# A nanobody interface on sulfur reduction protein DsrE

The target is the sulfur reduction protein DsrE. Its binding site consists of helical surfaces and an adjoining loop, and the binder is a nanobody, a single antibody domain with three variable loops (CDR1, CDR2 and CDR3).

Target sequence: MSDSKIAVVIYEPIGSDASRVYRGLKTALEFKQAGDNVVVVFDGSGVESLAAISDPSHKMNPLAVALQDNILGACGFCVTSHQVSDPIATGGWPLLTDNKGEASIRNLVVDGYQILNF

Starting nanobody: QVQLVESGGGMVQPGGSLRLSCAASGFTFDDFFDSWVRRAPGKGPEWVSTISWDGSIISYADSVKGRFTISRDNAKNTLYLQMNSLKPEDTALYYCARHVFDDDEFVEAHWGQGTQVTVSS

A model of the two together, with the target as the first chain:
Amino acid sequence: MSDSKIAVVIYEPIGSDASRVYRGLKTALEFKQAGDNVVVVFDGSGVESLAAISDPSHKMNPLAVALQDNILGACGFCVTSHQVSDPIATGGWPLLTDNKGEASIRNLVVDGYQILNF
Amino acid sequence: QVQLVESGGGMVQPGGSLRLSCAASGFTFDDFFDSWVRRAPGKGPEWVSTISWDGSIISYADSVKGRFTISRDNAKNTLYLQMNSLKPEDTALYYCARHVFDDDEFVEAHWGQGTQVTVSS
């Protein structure tokens, strides 16, 4: 049983820097494969990345499905404001709304997660 | 030079079973994920299952959990999908895919040509 609690928070939109999104997902995968408690959150413009990689034909889709049990979800407000509600819903991803409709990074810190931002 | 070849499709009655195979050749050793993706008539692609090269990560779509089993034989470089309790909605062209992660931070996707599965009475 691992002692590490890691939250990988992806802010980068995949259309801007696909390499940064890739590194965030691979980092989460490294922790998962080591048996660590890792969760992934898509926040801000990063919700566009989850929307894009949810498509089974997207080349990074395998990373999303390999991490499907680790992905806590996407910021609810951000999904709406970035106009990706339909692909997020189709992918079955939870919306995170604990901070007045947005994802709560504070709750992750309070729960003991170290935060790695991408 | 690289190639993925699916086989094992066919026609079965509801409740039946099939085992799909995907033979891989021409790949060098890398960090990769193998997947099954299906495309029903008139529909877009639907992810079915994924397995990492060492088998440490296995994922299934909710629609197939408990009925389908993905596996690999690394000695034969072959991916399998055991499909049990088949339903008419499983009718589709089934593709295998290999996604390879390289040192340049890119994912290369390689696809087979597909094998048809038809479930009807």

Numbering is sequential along each chain and follows no antibody scheme. On the target, one helical stretch presents Y22, R23, K26, L29 and Q33. The loop from D55 to K59 leads into another, which presents M60, P62, L63, V65, A66 and Q68.

All structures and outcomes here are computed predictions, and none comes from an experiment. Each candidate is made from and compared with the parent sequence, the best design up to that point.

## The CDRs against the target helices

Candidate 1 makes the change H99→L in CDR3, where the histidine rests against target K59 and P62. The modelled interface deteriorates sharply, and the nanobody can no longer be placed reliably. A branched, nonpolar side chain may fit poorly in a space that accepts a flat, polar ring.

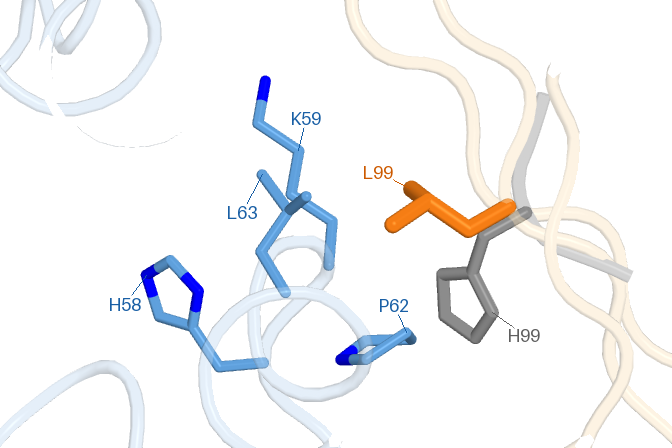
H99→L is shown with the old side chain in gray, the new one in orange, and target H58, K59, P62 and L63 in blue. Dashes in these pictures mark polar contacts in a single prediction; the description keeps to bonds found in a majority of the models.

Candidate 2 combines S35→G in CDR1 with S59→R in CDR2. Binder S35 has no consistent contact with the target, while S59 hydrogen-bonds to the backbone of target V65. The pair is predicted to weaken binding greatly and yields no dependable complex. Arginine may be too long to replace the serine's close hydrogen bond, or glycine may loosen the nanobody's fold; the effects cannot be separated.

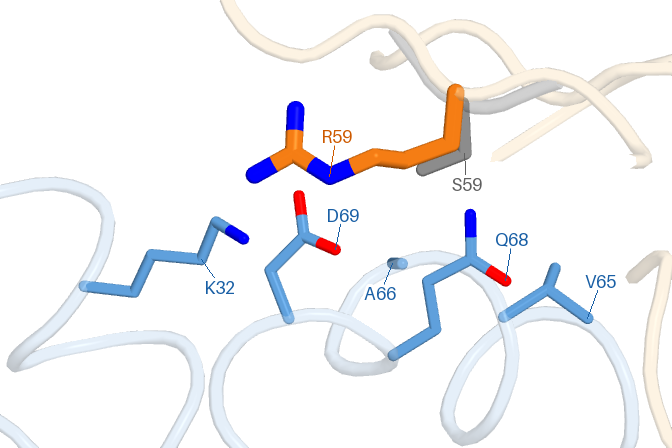
S59→R is overlaid on the parent's pose, near target K32, V65, A66, Q68 and D69.

Candidate 3 alters CDR3 with H99→D and F101→T. In the parent sequence, H99 touches target K59 and P62, and F101 lies against target Y22 and L63. This candidate underperforms severely in silico, leaving its binding position uncertain. The loss of aromatic surface and the cost of burying a carboxylate are both plausible causes.

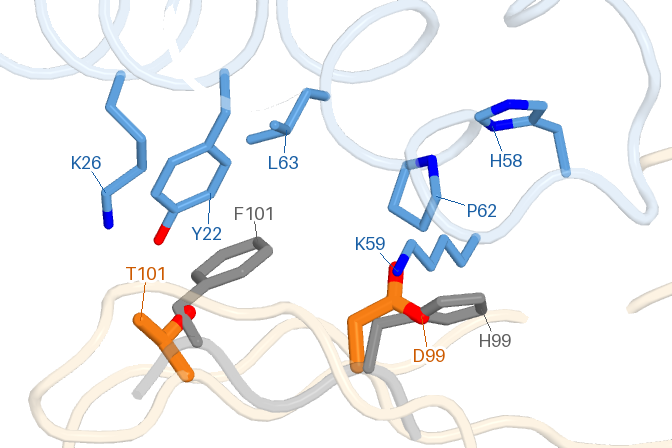
H99→D and F101→T are overlaid on the parent's pose, near target Y22, K59, P62 and L63.

Candidate 4 carries E105→Y in CDR3. The glutamate hydrogen-bonds to target S19 and lies along Y22 and R23. Predicted binding weakens. The tyrosine still meets target S19 and Y22, but the hydrogen bond and the R23 contact are gone, which suggests that an acid suits this arginine's surroundings better than a neutral ring.

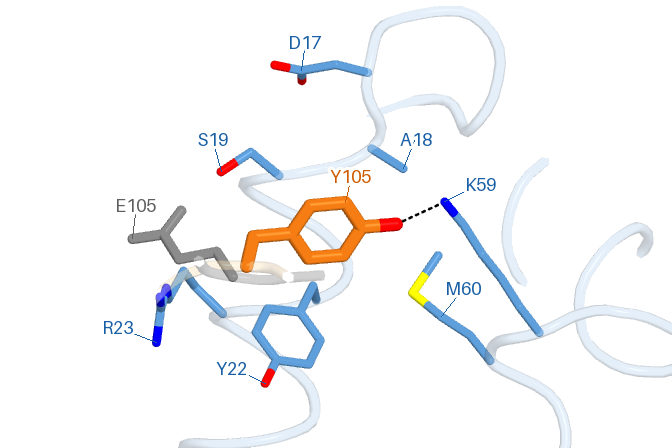
E105→Y is shown with target S19, Y22 and R23.

Candidate 5 pairs S56→Q with I57→A in CDR2. Binder S56 only grazes target Q33, whereas I57 nestles among target L29, K32, Q33 and A66. The modelled interface deteriorates greatly, and no trustworthy arrangement emerges. Removing most of the isoleucine's hydrophobic surface is the likelier cause, although that change is not tested alone.

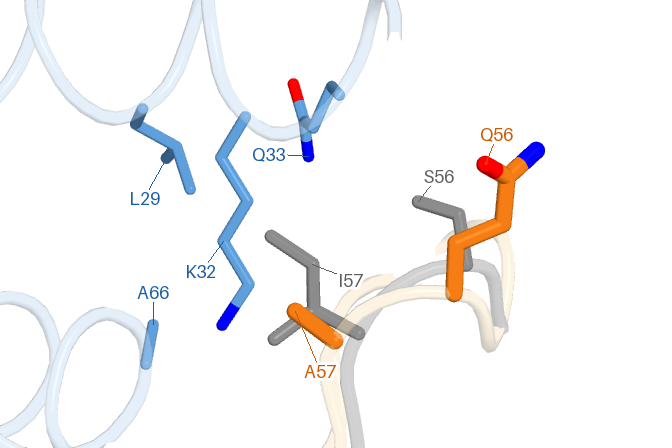
S56→Q and I57→A are shown with target L29, K32, Q33 and A66.

## CDR3 along the target loop

Candidate 6, still made from the starting nanobody, introduces H99→A, removing the ring that touches target K59 and P62. Predicted binding is essentially unchanged, and the parent sequence stays. Alanine keeps only the contact with target P62, so the histidine ring appears dispensable. The trouble with leucine therefore probably lies in the side chain it introduces.

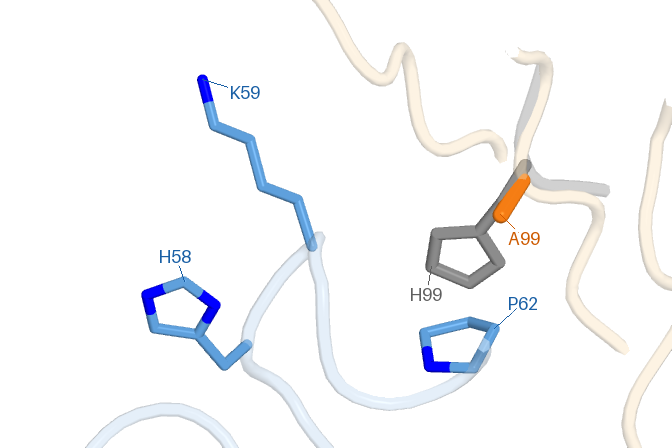
H99→A is shown with target H58, K59 and P62.

Candidate 7 makes the change A109→Q at a CDR3 position with no persistent target contact. It outperforms the parent sequence in silico and takes its place. The glutamine hydrogen-bonds to the backbone of target S57 and leans on K59, while binder F101 gains a contact with target P62. A longer polar side chain seems to span a gap that alanine cannot.

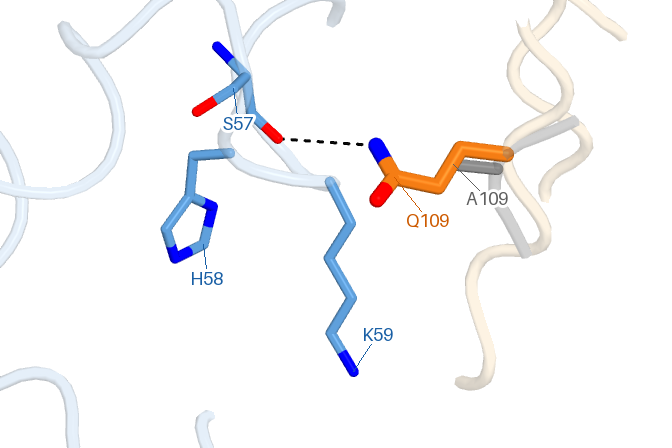
A109→Q is shown with target S57, H58 and K59.

Candidate 8 places H99→E where the histidine meets target K59 and P62. The modelled interface deteriorates steeply, with no well-defined complex. Although the nearby lysine might seem to invite an acid, stripping water from a carboxylate beside the proline probably costs more than charge pairing returns. The earlier candidate containing aspartate fits this reading.

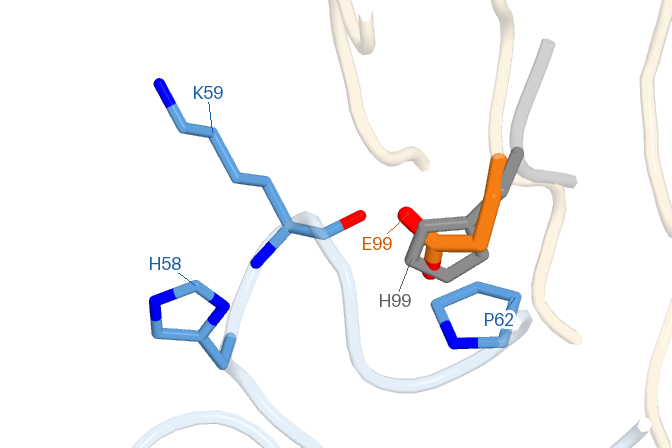
H99→E is shown with target H58, K59 and P62.

Candidate 9 combines S52→K in CDR2 with H99→Y. Binder S52 has no stable partner on the target, and H99 sits against target K59 and P62. Together the changes are predicted to strengthen binding, and both are carried forward.

The tyrosine retains the histidine's contacts and adds a hydrogen bond to the backbone of target P56, while binder K52 just brushes target Q33. Elsewhere, binder S56 gains a hydrogen bond to target Q33, and framework W111 meets target P56. Binder F33, W47 and V107 lose their contacts with target L29, P56 and Y22, respectively. A flat ring with a farther-reaching hydroxyl is a plausible explanation, but the gain cannot be assigned to either change alone.

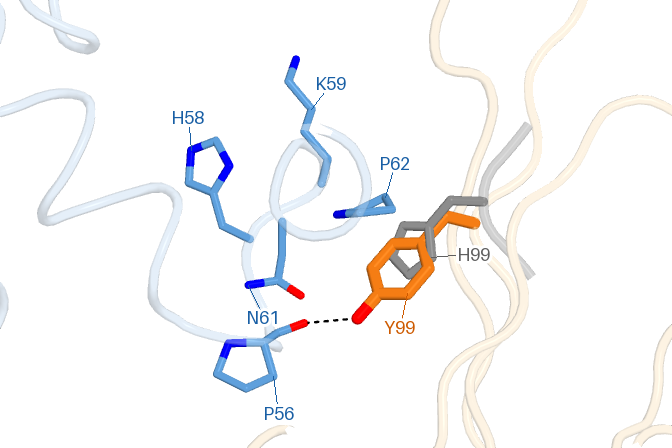
H99→Y is shown with target P56, H58, K59, N61 and P62.

## The flanks of the site, at target Q33 and K59

Candidate 10 carries S56→Q alone, replacing the serine that now hydrogen-bonds to target Q33. The modelled interface holds level, and the change is not kept. Glutamine bonds to the same partner, and its tolerance here further implicates the loss of binder I57 in candidate 5.

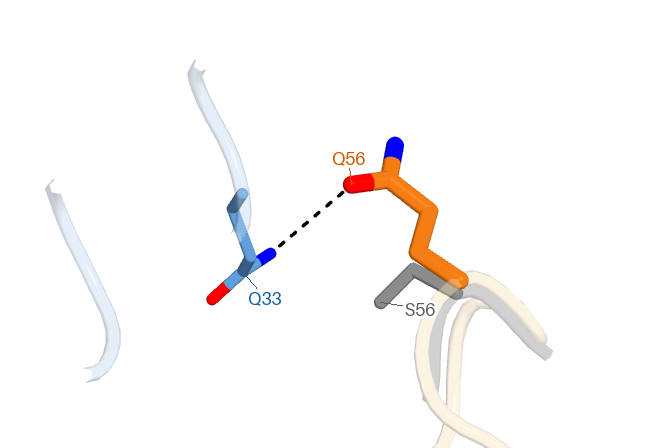
S56→Q is shown with target Q33.

Candidate 11 gives the same partner of target Q33 a negative charge through S56→D. It performs on a par with the parent sequence in silico and is set aside. Aspartate also preserves the hydrogen bond, so this position seems to accept polar groups of differing length and charge.

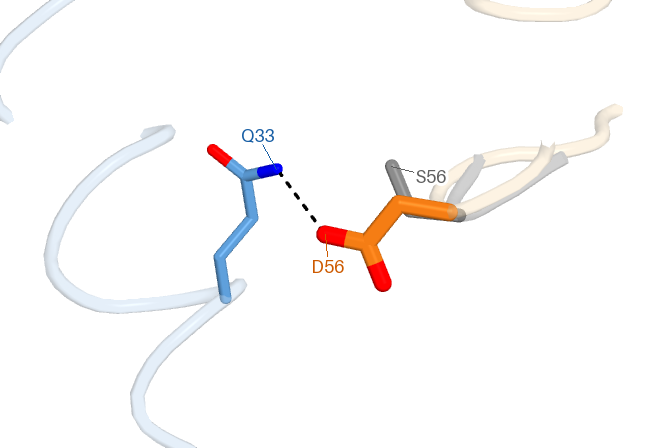
S56→D is shown with target Q33.

Candidate 12 introduces Q109→Y, replacing the glutamine bonded to the backbone of target S57. The change is predicted to weaken binding. Tyrosine also bonds to that backbone and touches target K59, so the contacts do not explain the decline.

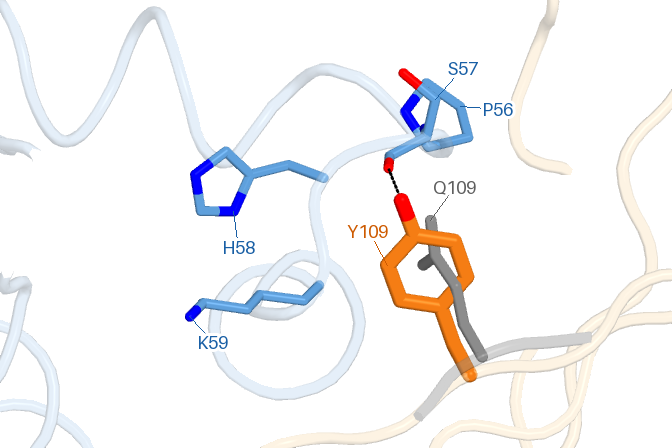
Q109→Y is shown with target P56, S57, H58 and K59.

Candidate 13 makes the change V107→I in CDR3, where the valine no longer has a steady target contact. The modelled interface improves, and this candidate becomes the parent sequence. Isoleucine reaches target Y22, K59 and M60. Its extra carbon probably fills space among the aromatic ring, the lysine's aliphatic stem and the methionine, while preserving valine's branched shape.

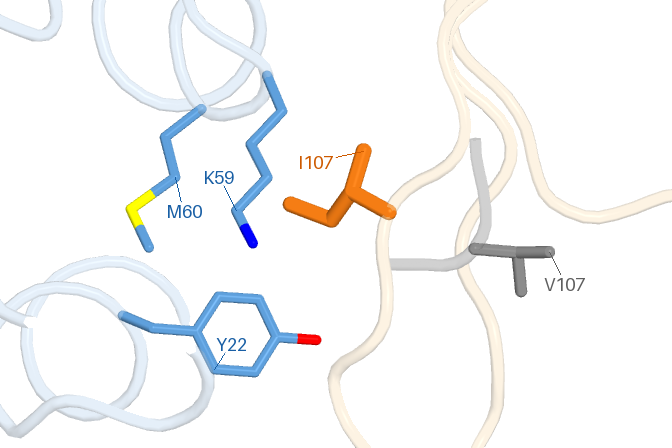
V107→I is shown with target Y22, K59 and M60.

## The patch around target P62 and its polar surroundings

Candidate 14 carries F33→L in CDR1, where the phenylalanine covers target P62 and A66. It underperforms by a wide margin in silico, and its placement on the target becomes unreliable. Leucine is also hydrophobic, so the size and flat face of the ring are likely to matter.

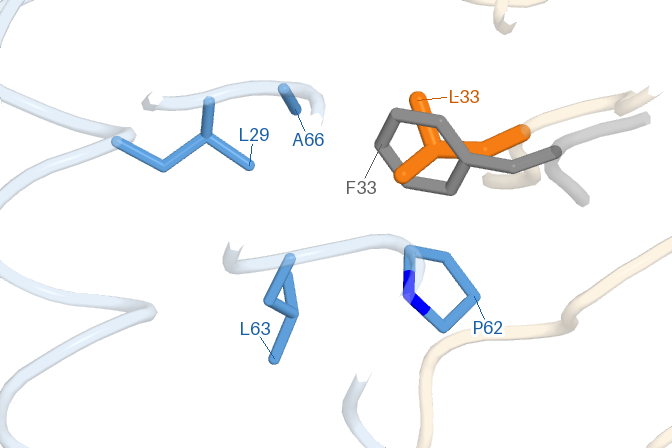
F33→L is shown with target L29, P62, L63 and A66.

Candidate 15 combines E105→I with Q109→E. In the parent sequence, E105 lies against target Y22 and R23 and forms a salt bridge with the arginine, while Q109 bonds to the backbone of target S57. Predicted binding weakens greatly. Binder I105 only skims target S19 and Y22, and E109 scarcely reaches target S57, H58 and K59. Framework W47 also replaces W111 against target P56. Losing the salt bridge and the hydrogen bond probably explains the result, though the share of each is unknown.

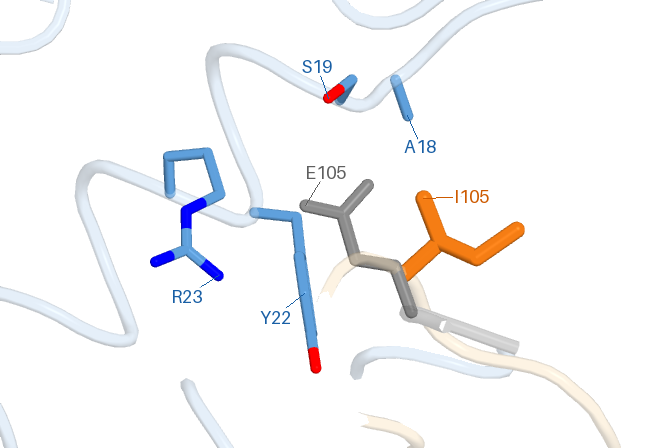
E105→I is shown with target A18, S19, Y22 and R23.

Candidate 16 pairs I57→L with Y99→N. Binder I57 touches target Q33 and A66, while Y99 bonds to the backbone of target P56 and rests on K59 and P62. The modelled interface deteriorates. Leucine contacts target L29, K32 and Q33 but leaves A66, and asparagine keeps target P62 but bonds to the backbone of K59 instead. Framework W111 moves from target P56 to S57, and binder W47 picks up P56. The shorter reach of asparagine, the different branching of leucine, or both may be responsible.

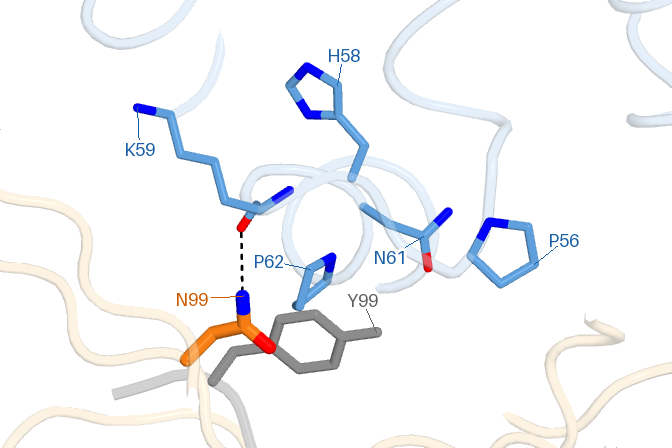
Y99→N is shown with target P56, H58, K59, N61 and P62.

Candidate 17 applies S56→D to the parent sequence containing I107, where the serine still hydrogen-bonds to target Q33. Predicted binding stays about the same, and serine is retained. Aspartate again maintains the bond, and its charge appears to add nothing.

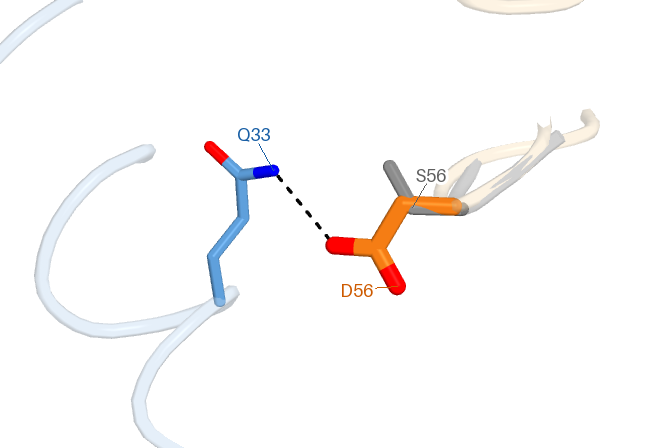
S56→D is shown beside target Q33.

## The whole interface

The best design is candidate 13, which carries S52→K, H99→Y, V107→I and A109→Q. It far outperforms the starting nanobody in silico, and its interface is predicted with confidence.

Final sequence: QVQLVESGGGMVQPGGSLRLSCAASGFTFDDFFDSWVRRAPGKGPEWVSTIKWDGSIISYADSVKGRFTISRDNAKNTLYLQMNSLKPEDTALYYCARYVFDDDEFIEQHWGQGTQVTVSS

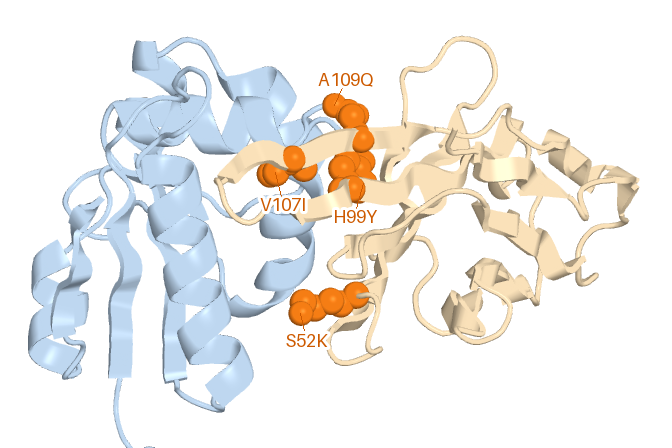
The whole complex is shown with the target in pale blue, the nanobody in pale orange, and side chains that differ from the start as orange spheres.

The predictions favor a binder that covers the target helices with well-fitted hydrophobic side chains. In this nanobody, that means an aromatic F33 over target P62 and A66, F101 against target Y22, P62 and L63, I57 at target Q33 and A66, and I107 among target Y22, K59 and M60. Support is most direct for binder positions 33 and 107, which are changed in isolation. Framework V37, P45 and W111 surround target P56, and binder W47 and T50 cover target V65, although none of these is varied.

Around that surface, the predictions favor polar groups that reach the target backbone: binder Y99 to target P56, Q109 to target S57, and S59 to target V65. They also favor an acid at binder position 105, facing target R23. Binder position 56 is permissive, accepting serine, glutamine or aspartate.

The single changes to avoid in the binder are leucine at 33, leucine or glutamate at 99, and tyrosine at 105 or 109. Small residues at 57 or 101, arginine at 59, isoleucine at 105 and glutamate at 109 are also suspect, though they appear only in combinations. Throughout, the modelled interface seems to depend on side-chain shape and reach, and a nearby opposite charge or greater hydrophobicity is not enough by itself.